Interviewer: The target is a DUF3232 domain-containing protein from Gemmiger: MTNIEKIKQLAGAVDTDLQEEVESVIINAGKYVAAVTTMECAALNLQNRKGEDYRSEVSRTDTARSRVHNAFIDSVNFANKLADSFGTEKIYTGGPERRDYGDFAFAIVKEIYDNRQ

The starting antibody Fv, numbered sequentially along each chain, is: VH: DVQLQESGPSLVKPSQTLSLTCSVTGDSITRRYWSWIRKFPGNRLEYMGYVDRKGKTYYNPSLKSRISITRDTSKNQYYLDLNSVTTEDTATYYCANLTRGYWGQGTLVTVSA VL: DIVLTQSPATLSVTPGNSVSLSCRASQSVGLLLHWYQQKSHESPRLLIKFADELESGIPSRFSGSGSGTDFTLSINSVETEDFGMYFCQQLHSRPLTFGGGTKLEIK

Computed backbone of the complex, before any changes:
Amino acid sequence: MTNIEKIKQLAGAVDTDLQEEVESVIINAGKYVAAVTTMECAALNLQNRKGEDYRSEVSRTDTARSRVHNAFIDSVNFANKLADSFGTEKIYTGGPERRDYGDFAFAIVKEIYDNRQ
Amino acid sequence: DVQLQESGPSLVKPSQTLSLTCSVTGDSITRRYWSWIRKFPGNRLEYMGYVDRKGKTYYNPSLKSRISITRDTSKNQYYLDLNSVTTEDTATYYCANLTRGYWGQGTLVTVSA
Amino acid sequence: DIVLTQSPATLSVTPGNSVSLSCRASQSVGLLLHWYQQKSHESPRLLIKFADELESGIPSRFSGSGSGTDFTLSINSVETEDFGMYFCQQLHSRPLTFGGGTKLEIK
């Protein structure tokens, strides 16, 4: 099953107010990917415009990225707890590092984009 | 810093519609599920239903055909309408997000002739 | 509907002593159970989420345990501000349901 299919299966099994937490995985994946893109654009501006004061923008966007990264990780881990409680497959079985979760967020967003084609 | 506040009349006559408003601050109403709960005299709590992020609803079967939950995203508010009330509907009504444990202060609604 | 049965209905305790409150579900709810405190004229206050997770800002004298059908809220060294009603709530199956409550009162 694809990542989106696993998340949808879990949402179907969790047919209560707790669906909110399953839906947060997709929402936070999108927010994380967008935050990475924003921070990378700020970093490129700093690199390309020596002497310009982009340092505060890089710092601000990196802080925002880190915050959404944590939210995404928390939503994935909680969704796995729900999967265990409802007897469905875990939505994430990858590595434990923050970067591994980041790769998972990008895979989710890529699947969403590819399904729109 | 998410806050919920109920408002509406405290007295409703039998057979009328009970209408309440929940005002939400500190979050967008489109980002969470929002529920109504009521507490009867004698401390019995009843889950009434919710509205989801897309505006779809779930209603407790005990109240179906009488209950309507709606929202206004521009005002960041959601609403309870309970039709054809009787004295059995006298309760303290709460708006809430039950997954995060956010509750309003509650509003007592008395149904009396 | 999943029925949550709380016992005892009333529990009298001297401040400083420890107590345990029971919540039993008519069918398994996994870990998907919250504990609330409600004092007179206040809204419910979330104490324990998902059976055993202490909510931020709640004193560590509160703890939760259990899974499936049998759940316990424990209060070590009860303080005077702890008196009031305690409710459990399941989040496993629609409609969501609450227990009938346990009144914790001064002995």

Where do they meet?

Designer: The heavy chain faces an acidic stretch of the target, including D17, E20, E21 and E23. The light chain covers hydrophobic target residues L18, F78, L82 and F86, and reaches the loop holding D15 and T16. All structures and outcomes here are computed predictions, not measurements.

Interviewer: What happens with heavy-chain T99V/R100N and light-chain L91W/R94H?

Designer: This is expected to hurt badly, leaving no reliable pose. In the parent, heavy-chain R100 and light-chain R94 form salt bridges with target E21 and D15. Losing both may matter, as may putting tryptophan beside target T16 and L18.

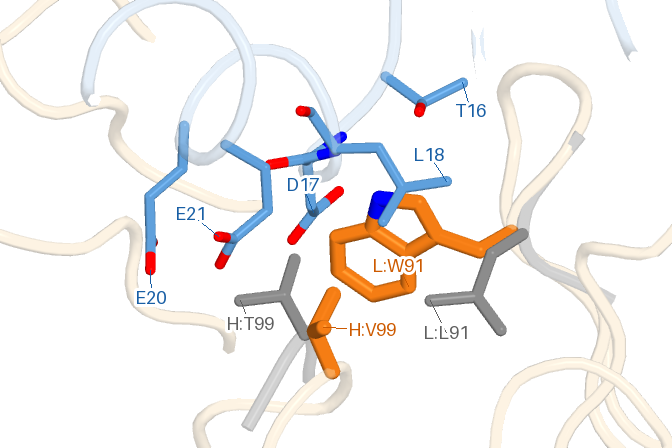
Heavy-chain T99V and light-chain L91W overlaid on the parent's pose near target T16, D17 and L18, with old side chains gray, new ones orange and target residues blue. Here and below, any dashes link polar atoms that lie close in one sampled model; the text counts only contacts that most of the models share.

Interviewer: And light-chain G30S/L91E?

Designer: That pair is expected to hurt. Light-chain S30 adds contact with target S85. Light-chain E91 packs against target T16 and L18, which leucine only grazes, and makes a backbone hydrogen bond to T16. However, its charge lies near target D17, possibly outweighing those gains.

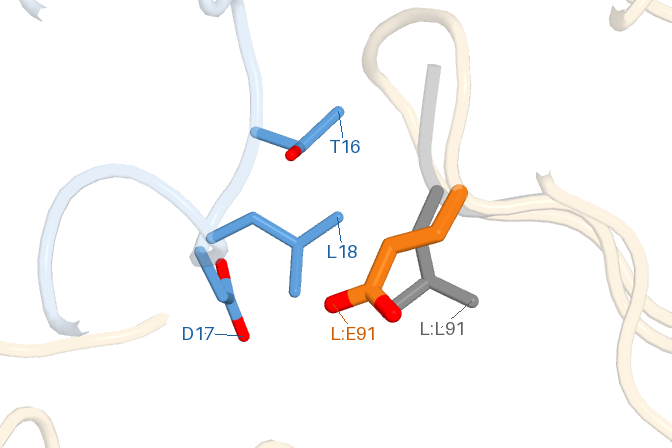
Light-chain L91E beside target T16, D17 and L18.

Interviewer: How about heavy-chain Y33E with light-chain H92N/R94Y?

Designer: Expect it to hurt severely; no convincing complex emerges. Heavy-chain Y33 rests on target D17 and hydrogen-bonds to Q19, so glutamate there probably meets repulsion. The light chain also gives up the histidine on target F86 and the arginine paired with D15.

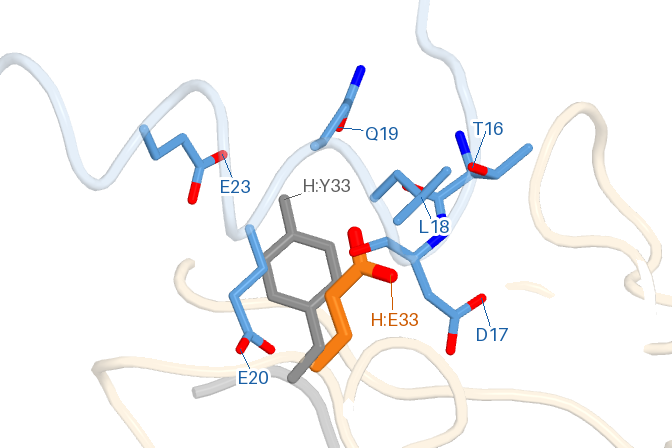
Heavy-chain Y33E overlaid on the parent's pose near target D17, Q19 and E20.

Interviewer: What of heavy-chain R100E with light-chain F50A/E53D/L91G?

Designer: These are expected to hurt greatly, and the pose becomes uncertain. Heavy-chain R100E reverses the charge facing target E21. In the light chain, F50A removes the ring against target L18 and F78, while E53D shortens the partner of target K81. Any could contribute.

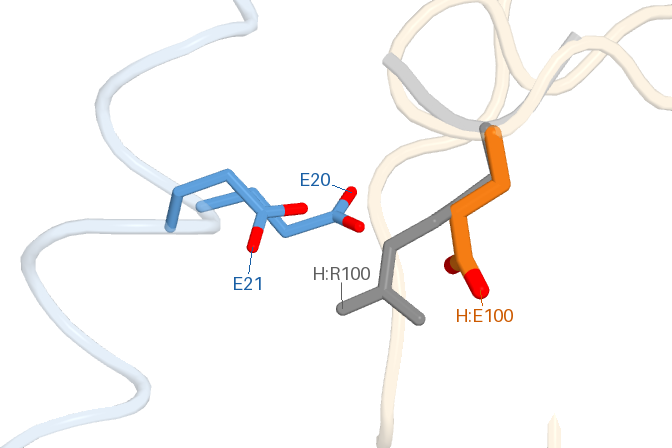
Heavy-chain R100E overlaid on the parent's pose near target E20 and E21.

Interviewer: And heavy-chain Y33F/T99A with light-chain S93H/R94M?

Designer: Little difference is expected, so the parent stays. Heavy-chain F33 loses the hydroxyl but lies along target D17, Q19, E20 and E23, while heavy-chain A99 touches E21 instead of D17 and L18. Light-chain M94 trades the salt bridge for contact with target T16, so that bridge seems dispensable here.

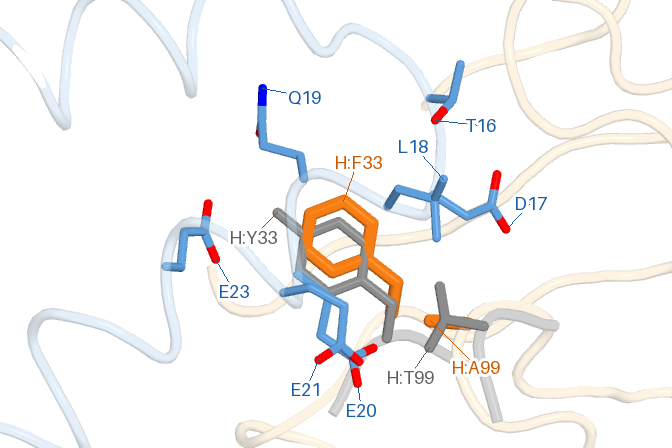
Heavy-chain Y33F/T99A among target D17, L18, Q19, E20, E21 and E23.

Interviewer: What does heavy-chain R53H with light-chain L32V/L96D do?

Designer: It is expected to hurt considerably, with no dependable pose. Light-chain L32 contacts target L18, L82, S85 and F86, and valine may be too short to span them. The heavy chain also loses the arginine paired with target E23, and light-chain D96 brings acid near target T16.

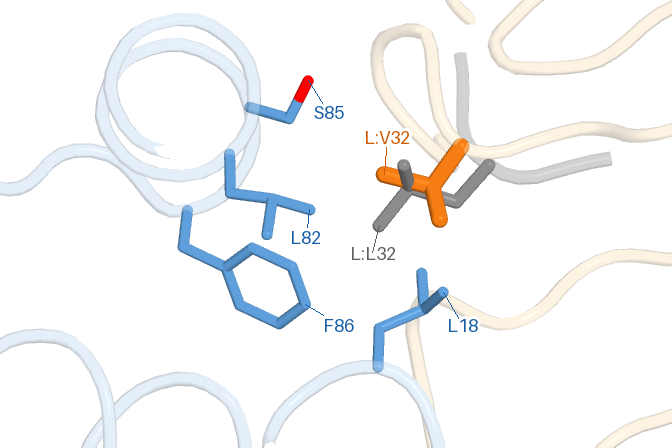
Light-chain L32V with target L18, L82, S85 and F86.

Interviewer: Suppose we take heavy-chain Y33D/R100H and light-chain S93E.

Designer: That should hurt a great deal, and the binder finds no settled position. Aspartate replaces the ring on target D17, and the arginine facing target E21 goes. A more negative binder plausibly suits this acidic surface poorly.

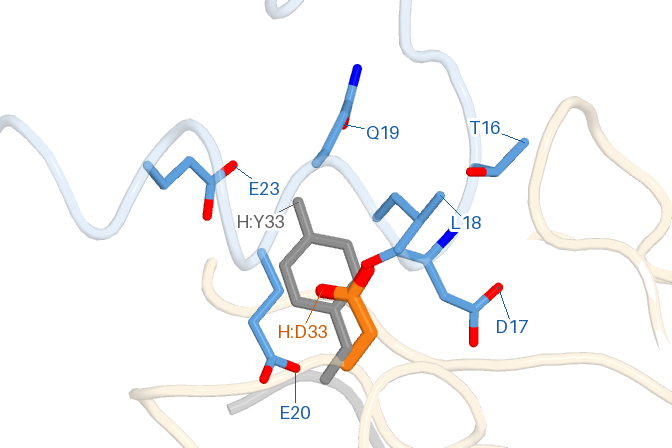
Heavy-chain Y33D overlaid on the parent's pose near target D17, Q19 and E20.

Interviewer: What about heavy-chain Y33L/Y50R/R53V with light-chain L32R?

Designer: The set is expected to hurt sharply, giving no trustworthy pose. Light-chain R32 would push a charge among target L18, L82 and F86. The heavy chain meanwhile sheds side chains that bond to target Q19 and E23, so the blame cannot be assigned.

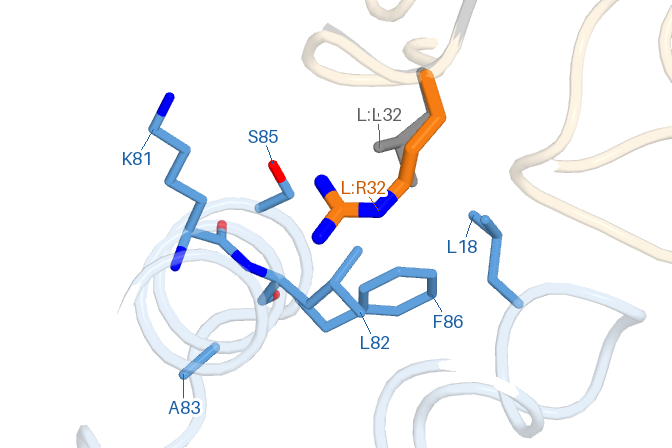
Light-chain L32R overlaid on the parent's pose near target L18, L82 and F86.

Interviewer: And heavy-chain Y33N/R100Y with light-chain L31F?

Designer: This is expected to help, and it becomes the parent. Where leucine only brushes target S85, light-chain F31 packs against F78, K81, L82 and S85. Heavy-chain N33 hydrogen-bonds with target T16 and D17, and heavy-chain Y100 replaces the E21 salt bridge with a hydrogen bond. Light-chain E53 loses its bridge to target K81. Broader hydrophobic coverage and uncharged hydrogen bonding may together explain the gain.

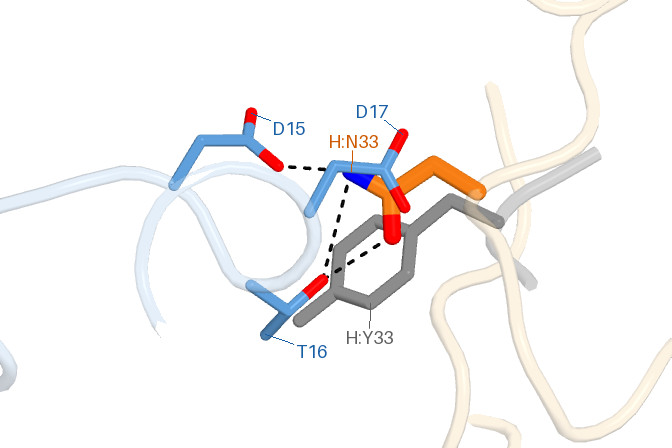
Heavy-chain Y33N near target D15, T16 and D17, with the earlier binder overlaid on the new pose.

Interviewer: How does heavy-chain Y50E with light-chain G30S/L91E/H92Y fare?

Designer: It is expected to help too, and all four substitutions carry forward. In the light chain, S30 hydrogen-bonds to target S85, E91 packs on T16 and L18, and Y92 keeps histidine's contact with F86 while releasing S85. Heavy-chain E50 makes no lasting contact. Light-chain G30S/L91E is unfavorable in the starting design, so its effect may depend on the surrounding substitutions.

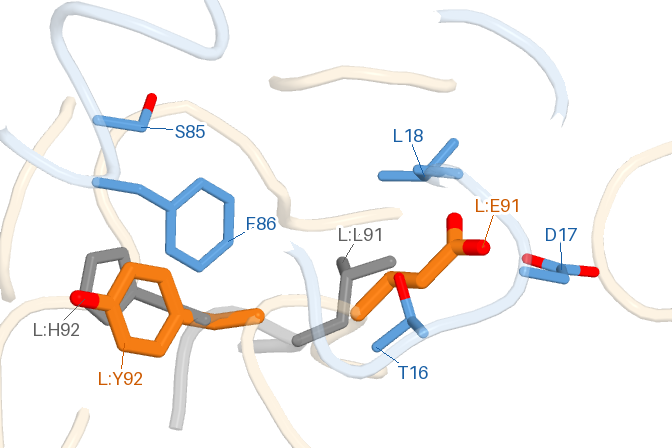
Light-chain L91E/H92Y with target T16, L18, S85 and F86.

Interviewer: Consider heavy-chain N33G with light-chain S30P/L32S/R94L.

Designer: Expect that to hurt heavily, with the pose unresolved. All four original residues touch the target. Light-chain R94 grips target D15 through hydrogen bonds and a salt bridge, which leucine cannot fully reproduce, and light-chain S32 offers the hydrophobic patch only a small polar group.

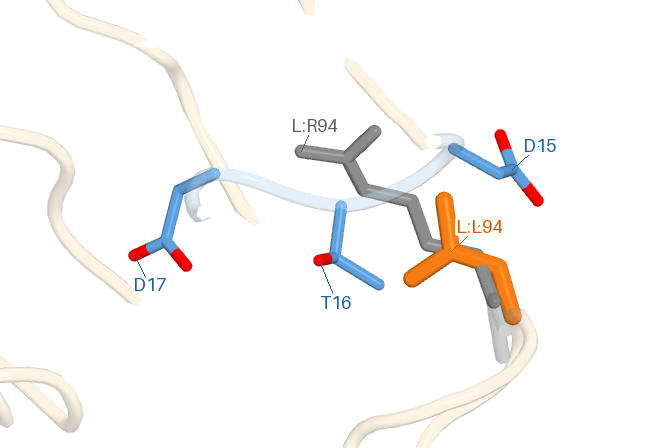
Light-chain R94L overlaid on the parent's pose near target D15, T16 and D17.

Interviewer: And light-chain F31S/Y92L?

Designer: Together they are expected to hurt a lot, and no clear binding mode remains. Both rings go, one from target F78, K81 and L82, the other from F86. Smaller side chains probably leave that surface poorly covered.

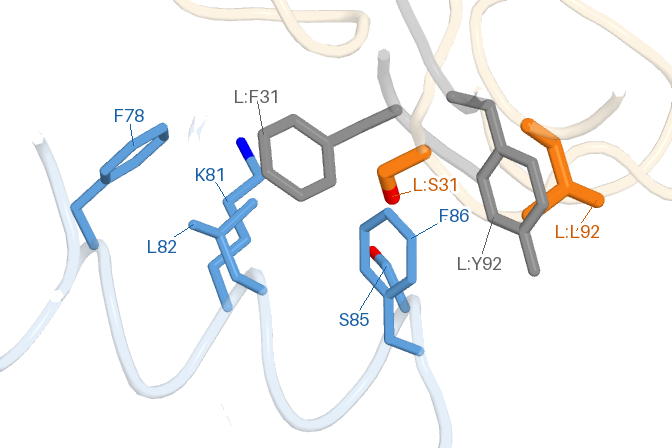
Light-chain F31S/Y92L with target F78, K81, L82 and F86.

Interviewer: What follows from heavy-chain R53N with light-chain L32W/Y92S?

Designer: This combination should hurt substantially; its placement is unreliable. Heavy-chain N53 cannot keep arginine's salt bridges to target E20 and E23. In the light chain, W32 may crowd the space leucine fills, while S92 removes the ring against target F86.

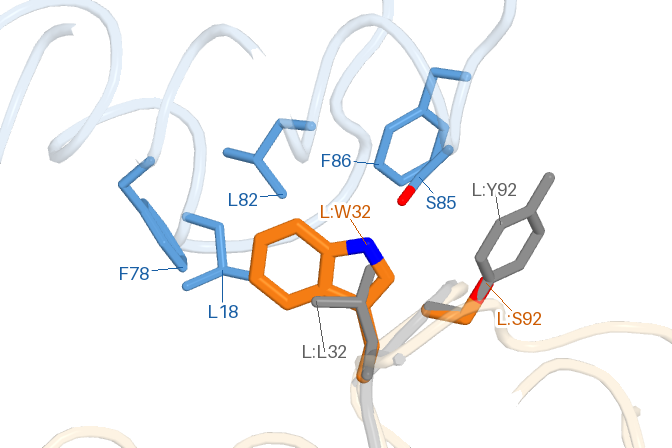
Light-chain L32W/Y92S overlaid on the parent's pose near target L18, L82 and F86.

Interviewer: What about heavy-chain E50N with light-chain S93Q?

Designer: The pair is expected to help and becomes the parent. Heavy-chain N50 hydrogen-bonds to target D17, whereas glutamate has no steady partner. Light-chain Q93, like serine, only skims target D15 and T16. Exchanging an acid for a hydrogen-bond donor seems the likelier cause, though neither substitution appears alone.

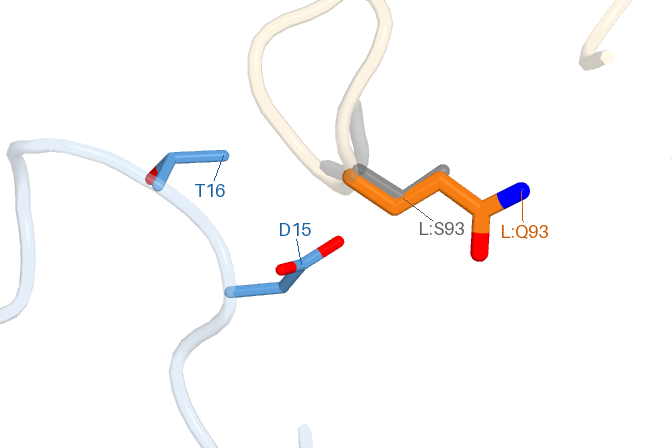
Light-chain S93Q beside target D15 and T16.

Interviewer: And light-chain S30D/Y92L/R94Y?

Designer: It is expected to hurt markedly, although contacts with target S85 and F86 persist. Light-chain Y94 hydrogen-bonds to target D17, replacing the salt bridge arginine makes there in this parent. Heavy-chain N33 and N50 lose hydrogen bonds to target E20 and D17, and light-chain E91 now lies near D17's like charge. Poorer charge balance may be responsible.

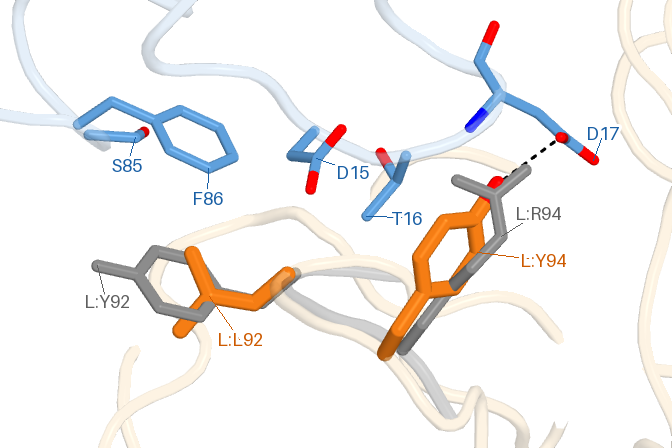
Light-chain Y92L/R94Y with target D15, T16, D17 and F86.

Interviewer: How about light-chain S30L/L32P?

Designer: Those are expected to hurt badly, yielding no credible pose. Light-chain L30 lacks the hydroxyl for target S85. Proline at light-chain 32 cannot match leucine's reach toward target L18, L82 and F86, and may distort the loop.

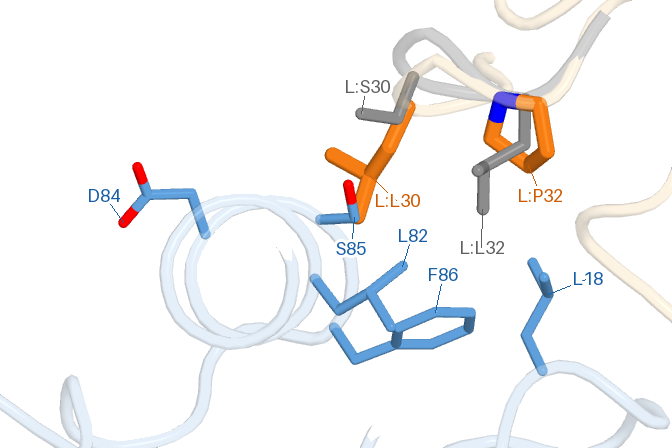
Light-chain S30L/L32P overlaid on the parent's pose near target L18, L82, S85 and F86.

Interviewer: Which design comes out best?

Designer: The one with heavy-chain Y33N/Y50N/R100Y and light-chain G30S/L31F/L91E/H92Y/S93Q. It has a confident modelled interface and is predicted to bind far better than the start: VH: DVQLQESGPSLVKPSQTLSLTCSVTGDSITRRNWSWIRKFPGNRLEYMGNVDRKGKTYYNPSLKSRISITRDTSKNQYYLDLNSVTTEDTATYYCANLTYGYWGQGTLVTVSA VL: DIVLTQSPATLSVTPGNSVSLSCRASQSVSFLLHWYQQKSHESPRLLIKFADELESGIPSRFSGSGSGTDFTLSINSVETEDFGMYFCQQEYQRPLTFGGGTKLEIK

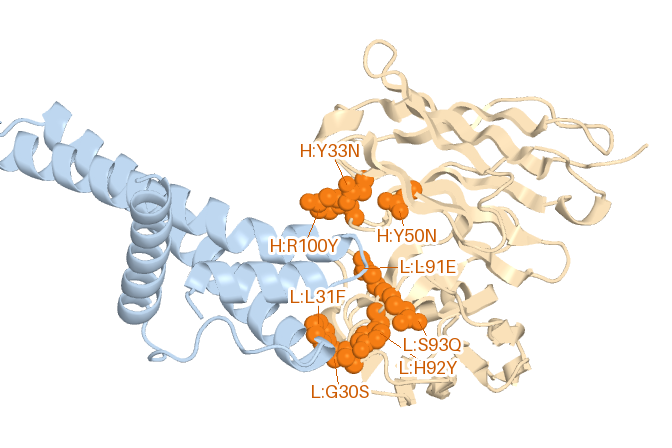
The whole final complex, target pale blue and binder pale orange, with side chains that differ from the start as orange spheres.

Interviewer: So what does this target want?

Designer: The predictions favor hydrophobic cover over target L18, F78, L82 and F86, supplied by rings at light-chain 31, 50 and 92 and leucine at light-chain 32. At the edges, light-chain S30 bonds to target S85, and light-chain E91 packs against T16 and L18.

Along target D15, D17 and E20, they favor hydrogen-bond donors and positive charge: asparagines at heavy-chain 33 and 50, and arginines at heavy-chain 53 and light-chain 94.

They disfavor acids at heavy-chain 33, shrinking the light-chain rings, and replacing light-chain L32. Because substitutions always come in groups, these preferences are inferences about combinations rather than proof for any one residue.